Our target is a bacterial protein containing a DUF4160 domain. The site we are looking at is a long loop with helices beside it, and the binder is a nanobody.

The target sequence is: MFRRVYNRDSGKVAENDNFNIYVYRHPLESGQEKWHVHFVRKSDGSDAKISLWDFSLMRPTSFDRDTIKAFIEWTYINRHFLRRKWVQHVLRPFFKSLGKWRKNES

The starting nanobody is: QVQLQESGGGLVQPGGSLRLSCAASGSTLSNYNVGWYRQVPGKERELVATITYFDITIFADSARGRFTISRGNAKNTVYLQMNNLKPEDTAVYYCWSKSVDSPGDYTWGQGTQVTVSS

Modelled complex:
Amino acid sequence: MFRRVYNRDSGKVAENDNFNIYVYRHPLESGQEKWHVHFVRKSDGSDAKISLWDFSLMRPTSFDRDTIKAFIEWTYINRHFLRRKWVQHVLRPFFKSLGKWRKNES
Amino acid sequence: QVQLQESGGGLVQPGGSLRLSCAASGSTLSNYNVGWYRQVPGKERELVATITYFDITIFADSARGRFTISRGNAKNTVYLQMNNLKPEDTAVYYCWSKSVDSPGDYTWGQGTQVTVSS
Repeated sequence: MFRRVYNRDSGKVAENDNFNIYVYRHPLESGQEKWHVHFVRKSDGSDAKISLWDFSLMRPTSFDRDTIKAFIEWTYINRHFLRRKWVQHVLRPFFKSLGKWRKNES
Repeated sequence: QVQLQESGGGLVQPGGSLRLSCAASGSTLSNYNVGWYRQVPGKERELVATITYFDITIFADSARGRFTISRGNAKNTVYLQMNNLKPEDTAVYYCWSKSVDSPGDYTWGQGTQVTVSS
């Protein structure tokens, strides 16, 4: 069971005793950003990256099948919350860096 | 480069069934996440189902309990079995694939029309 949190500096959006869950965009992207969530084990930093659009794994991971299934189901159940956090943590700062977000909101 | 071709769409009465096929050429789909989106004219595409590269499945709420998704024995075809079809299932159905090695790069099929009407 994960409890929702939000750390604006790190993009942490949920946690439990063993895992942190993050929404952030990796700086090494070659194209259009794809919406995703990270599940990160606290003990060793192992991670899984799950798509917010199709809920597939976005790269190989060391977690077992039952753990990944639980991550995918949680991501689907919480998809609206996570997508909202993607807008808040990833998209809004990106548009502010282009200087256009401010004028369109005033 | 994987290329996808959908088939199996058509006209069916409410309560009926269809099986959609997504056939890959250029590669097998064994290291691919594969799934289906659908689009009603004038609306955005919406997820229907996903099968991950190691066969975990997930379904949108609208499909859960009525649809199943599976891979063929040769791992170059994915099937969407649609049961108990309703008029609101009428849409163009698109197969998509995404390599585990290039997770930002969707490949889309051309789409197949499903029409549920009396």

The target's loop runs from Trp53 to Thr61 and meets all three CDRs and part of the framework. Its helix from Arg65 to Tyr76 lies against CDR2 and the framework just beyond. We number each chain sequentially, without an antibody scheme. Every structure and outcome here is computed, and none has been confirmed by experiment. Each design makes one replacement in the incumbent, our best sequence so far, and is judged against it.

We begin in CDR1 with N33K, which is predicted to bind far worse. The binder's Asn33 rests on target Ser56 and hydrogen-bonds to the backbone of target Leu57. With lysine, no reliable binding mode emerges. A long, charged side chain probably cannot fit so close to the loop.

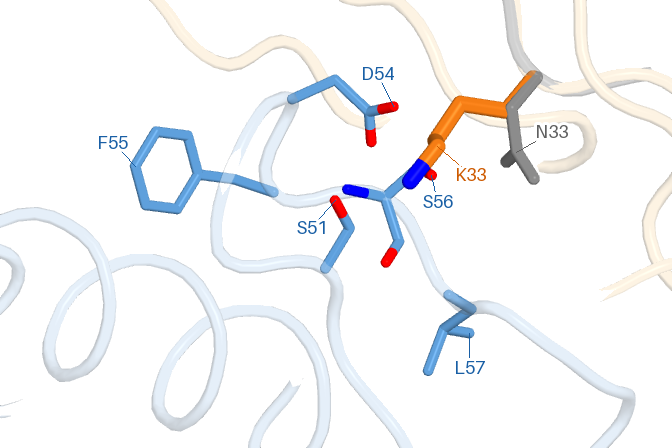
N33K is overlaid on the incumbent's pose, with the old side chain gray, the new one orange, and target residues including Ser56 and Leu57 blue. In every panel, a dashed line is a polar contact in that particular model; the text follows the consensus of the predictions, so the two can differ.

In CDR2, F54D ranks about the same, so we keep phenylalanine. The ring's packing against target Arg65 and Ile68 disappears, while the backbone hydrogen bond to that arginine survives. A negative charge near the arginine may offset the loss, although no salt bridge appears.

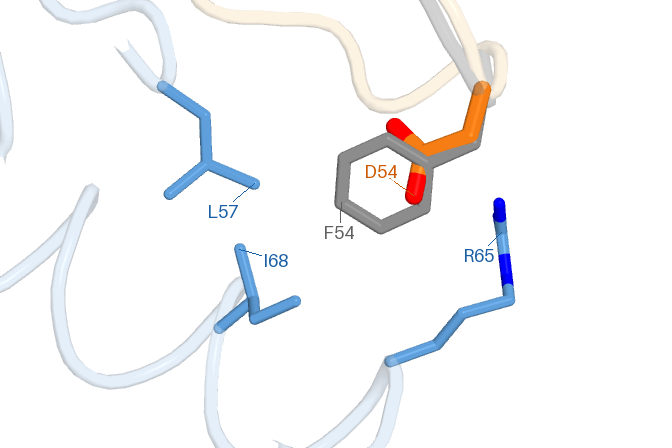
F54D is shown with target Leu57, Arg65 and Ile68.

The CDR3 replacement Y106W is expected to reduce affinity sharply. The binder's Tyr106 both hydrogen-bonds to target Asp54 and lies against it. Tryptophan contacts target Glu33 and Trp53 instead, suggesting that the larger ring cannot settle into the same space.

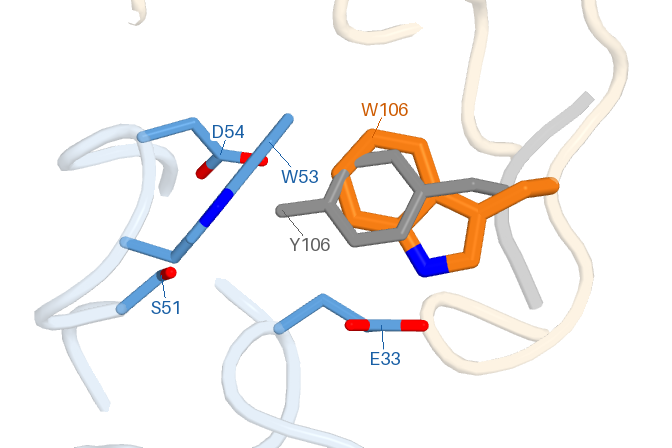
Y106W appears beside target Glu33, Trp53 and Asp54.

Back in CDR2, T50H ranks far lower. The binder's small Thr50 hydrogen-bonds to the backbone of target Asp54, whereas the histidine design cannot be placed with confidence. There may be too little room for a ring.

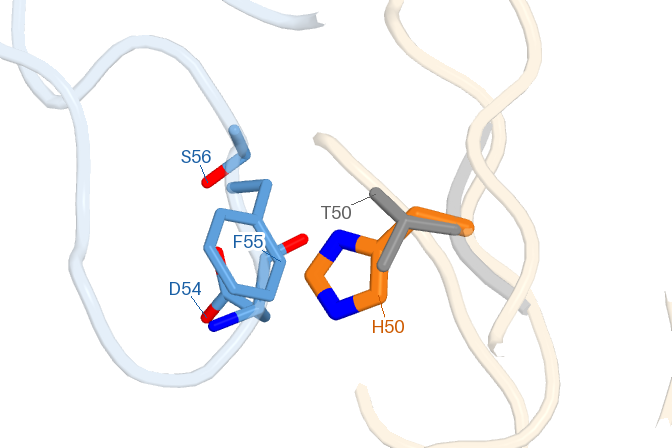
T50H is superimposed on the incumbent's pose near target Asp54, Phe55 and Ser56.

Further along CDR2, I58A is predicted to be severely damaging. The binder's Ile58 nestles against Ile72 and Tyr76 on the target helix. Trimming it to alanine leaves the pose uncertain, presumably because a methyl group cannot cover this hydrophobic patch.

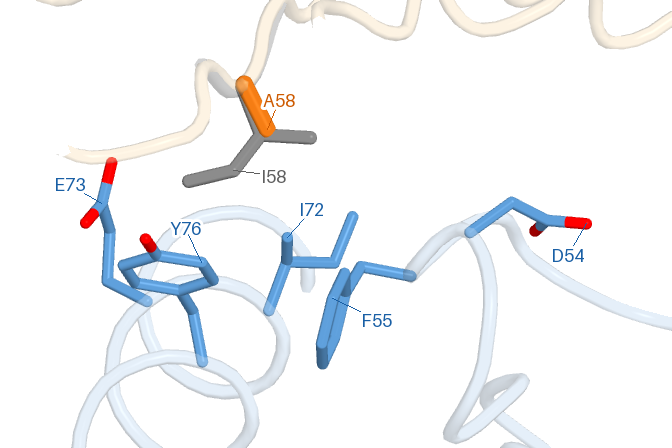
I58A is laid onto the incumbent's pose beside target Ile72 and Tyr76.

With V100P in CDR3, the nanobody is predicted to bind more weakly. Valine sits against target Pro60, but proline only grazes the target from Leu57 to Pro60. Lost packing is a likely cause, and proline may also constrain the binder's loop.

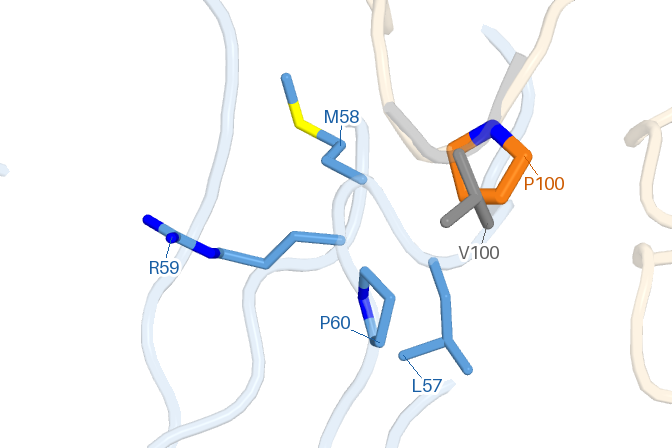
V100P faces target Leu57, Met58, Arg59 and Pro60.

Nearby, K98R is predicted to bind better and becomes the incumbent. Arginine preserves lysine's salt bridge to target Asp54 and hydrogen bond to target Ser56. It adds a hydrogen bond to the target's Leu57 backbone and packing against its Met58, while binder Asn33 gains a hydrogen bond to target Ser56. The broad guanidinium group seems to engage more of the loop with the same charge.

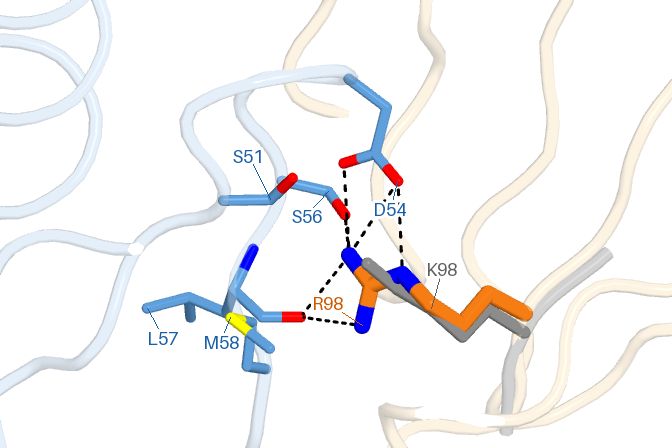
K98R is drawn with target Asp54, Ser56, Leu57 and Met58.

Y53F, in CDR2, is predicted to be tolerated, with no real gain, and tyrosine stays. Either ring leans on target Leu57, so the hydroxyl looks dispensable. The binder's Arg98 and Val100 lose some loop contacts at no evident cost.

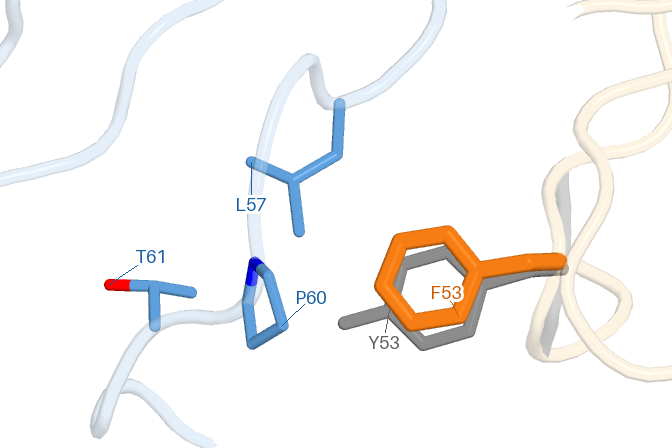
Y53F is seen with target Leu57, Pro60 and Thr61.

Next comes Y106G, which is predicted to bind much more weakly. Glycine removes the whole side chain that met target Asp54, and no dependable pose remains. Both the empty space and a looser backbone could contribute.

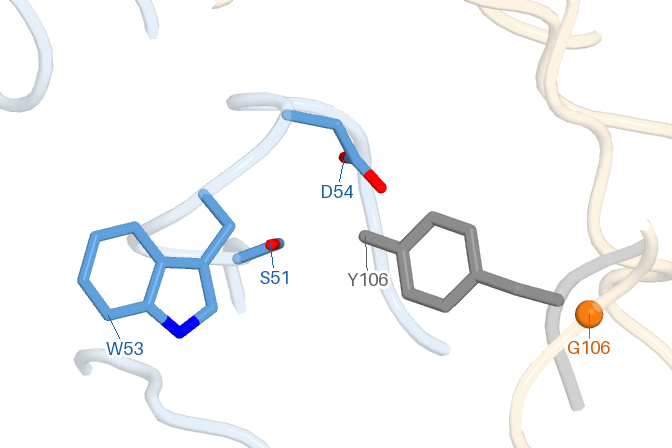
Y106G is placed on the incumbent's pose near target Ser51, Trp53 and Asp54.

The I58M design ranks about level with the incumbent and is not adopted. Methionine maintains contact with target Ile72 and Tyr76 and also reaches target Phe55. The cost of ordering its flexible chain may cancel the extra packing.

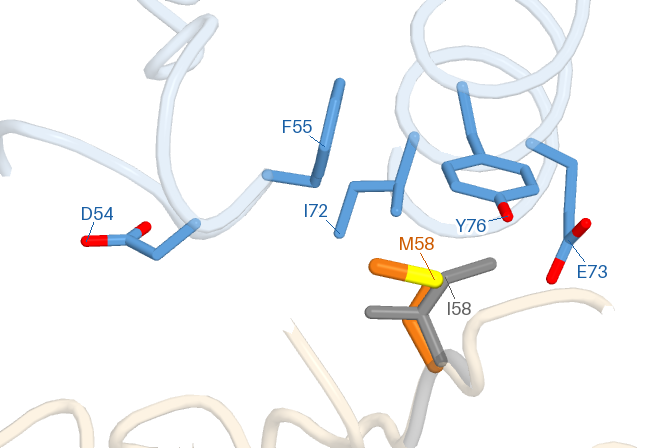
I58M is shown among target Phe55, Ile72 and Tyr76.

Returning to CDR3, Y106M is expected to reduce affinity. Methionine lies against target Trp53 and Asp54 but gives up tyrosine's hydrogen bond to the aspartate. Binder Tyr37 gains contacts with target Trp53, apparently too little to compensate. A slender, flexible chain may fill this space less well.

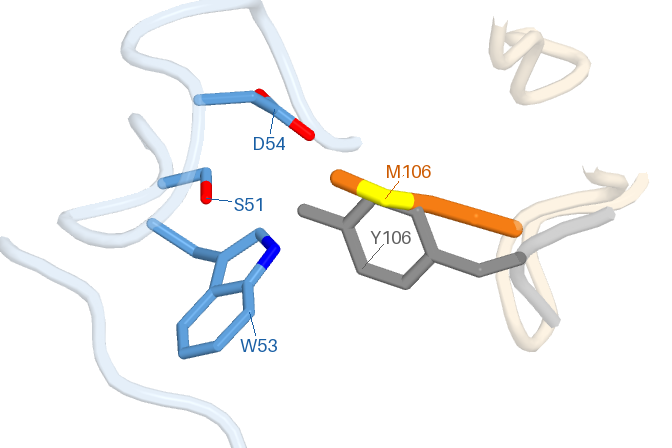
Y106M appears with target Ser51, Trp53 and Asp54.

In CDR1, N33T ranks far lower. Threonine still touches and hydrogen-bonds to target Ser56, but asparagine's bond to the target's Leu57 backbone is gone, and binder Arg98 loses its packing against target Met58. Together with the lysine result, this suggests that the position needs an amide of just this reach.

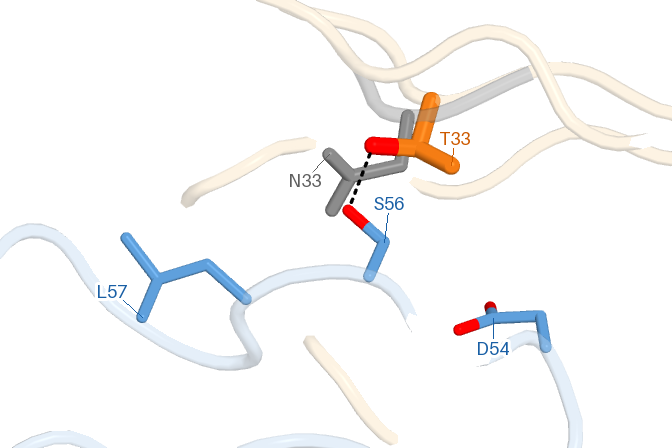
N33T is drawn beside target Asp54, Ser56 and Leu57.

The CDR2 replacement T52V is predicted to bind worse. Threonine rests on target Ser56, and valine keeps that contact while adding target Leu57. However, binder Asn33 loses its hydrogen bond to that serine, and binder Phe54 its contact with that leucine. Exchanging a hydroxyl for a methyl may unsettle these neighbors.

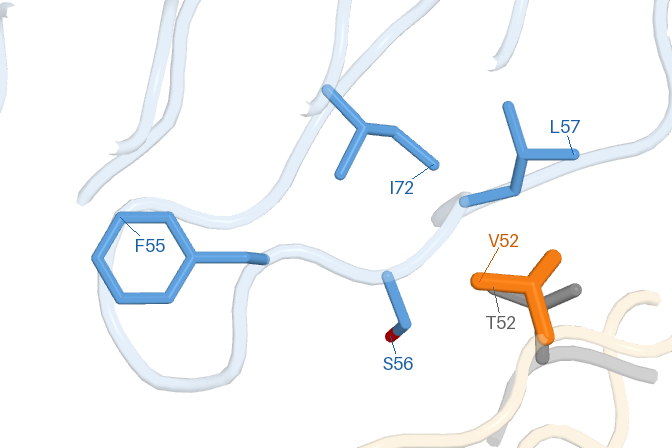
T52V is seen near target Phe55, Ser56 and Leu57.

T50I is predicted to be highly damaging. Threonine's hydrogen bond to the backbone of target Asp54 disappears, and isoleucine finds no lasting contact with the target. The pose shifts, taking binder Ile58 and Asp61 out of their packing against target Tyr76. As with histidine, a larger side chain seems a poor substitute for the small hydroxyl-bearing one.

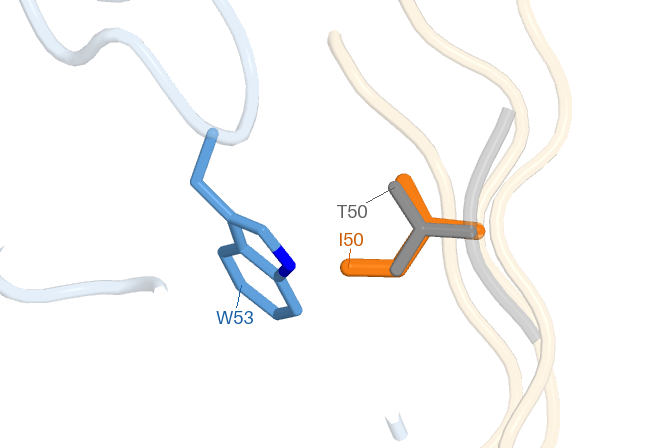
T50I is shown with target Trp53, with the earlier binder laid onto the new pose.

With I58L, the nanobody is predicted to bind more tightly, and this design becomes the incumbent. Leucine retains target Ile72 and Tyr76 and adds target Phe55. Around it, binder Thr57 gains a backbone hydrogen bond to target Lys69, and binder Ala60 meets target Tyr76. Methionine reaches the same hydrophobic residues, so leucine's advantage may lie in covering them with a less flexible chain.

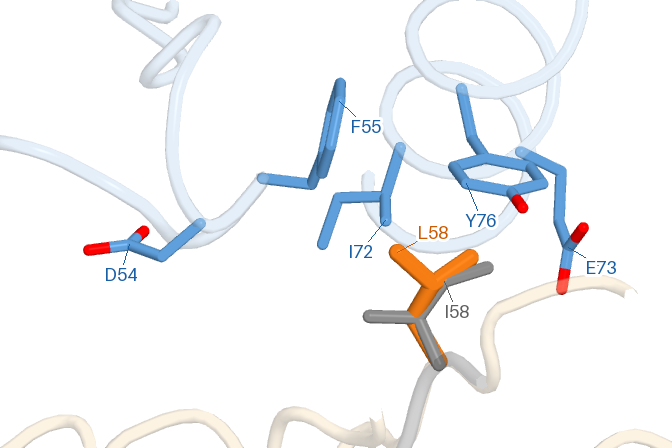
I58L faces target Phe55, Ile72 and Tyr76.

Also in CDR2, Y53R ranks lower. Tyrosine leans on target Leu57, whereas arginine makes no consistent contact, and neighboring binder Phe54 lets go of target Ile68. Since phenylalanine is tolerated here, the loss of the ring is the likely problem.

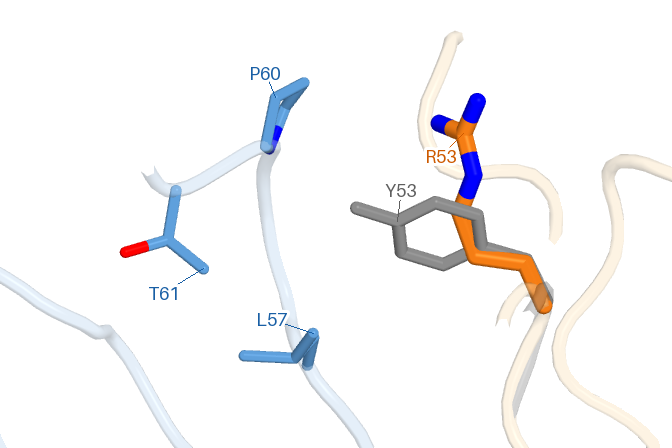
Y53R appears alongside target Leu57, Pro60 and Thr61.

In CDR3, Y106I is expected to enhance affinity and takes over as the incumbent. Isoleucine gives up tyrosine's contacts with target Asp54 and rests against target Glu33. Elsewhere, binder Leu47, Thr52 and Phe54 gain packing along the target loop, while binder Asn33 and Arg98 lose hydrogen bonds to target Ser56. Tryptophan also touches Glu33, so that contact does not explain the gain. Perhaps a compact, branched side chain lets the surrounding interface settle better.

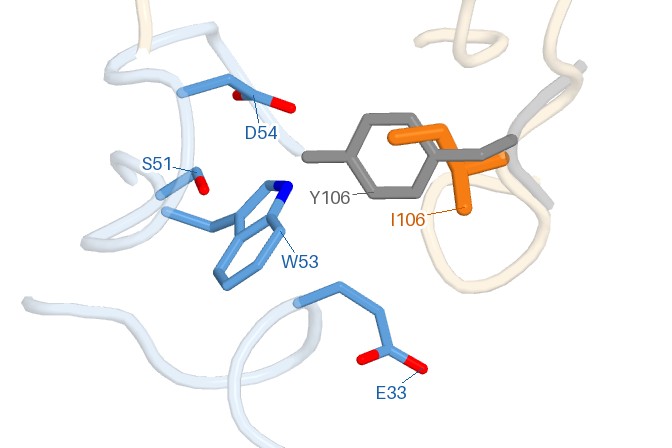
Y106I is drawn with target Glu33, Trp53 and Asp54.

Our best design overall therefore carries K98R, I58L and Y106I. It is predicted to bind far better than the starting nanobody, and its interface is modelled with confidence.

Its sequence is: QVQLQESGGGLVQPGGSLRLSCAASGSTLSNYNVGWYRQVPGKERELVATITYFDITLFADSARGRFTISRGNAKNTVYLQMNNLKPEDTAVYYCWSRSVDSPGDITWGQGTQVTVSS

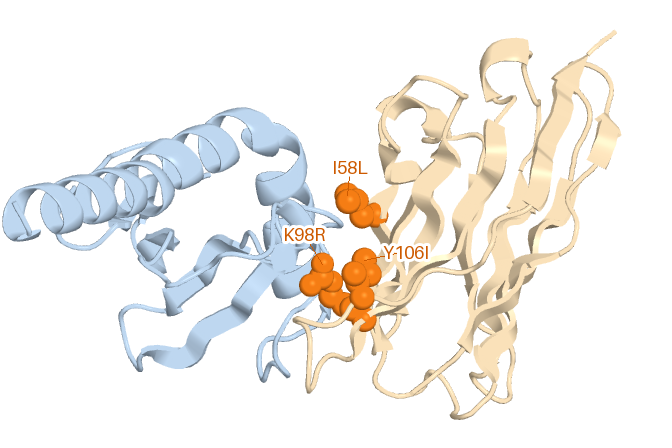
The final complex has the target in pale blue and the binder in pale orange, with the side chains from I58L, K98R and Y106I as orange spheres.

So what does this target want from a binder? Along its loop, the predictions favor precisely sized polar groups. The binder's Asn33 and Thr50 each hydrogen-bond to the target backbone, and its Arg98 pairs with target Asp54 while reaching toward Met58.

Around these, the predictions favor hydrophobic side chains of the appropriate shape. Leucine at binder position 58 covers the patch formed by target Phe55, Ile72 and Tyr76. An aromatic ring at binder position 53 suits target Leu57, and valine at 100 suits target Pro60. At binder position 106, isoleucine does best of those tried, with no need for tyrosine's hydrogen bond. Binder position 54 is more forgiving, accepting aspartate in place of phenylalanine.

On the binder, the predictions argue against lysine or threonine at 33, extra bulk at 50, valine at 52, arginine at 53 and proline at 100. They also disfavor shrinking 58 to alanine, and filling 106 with something very large, very small or flexible.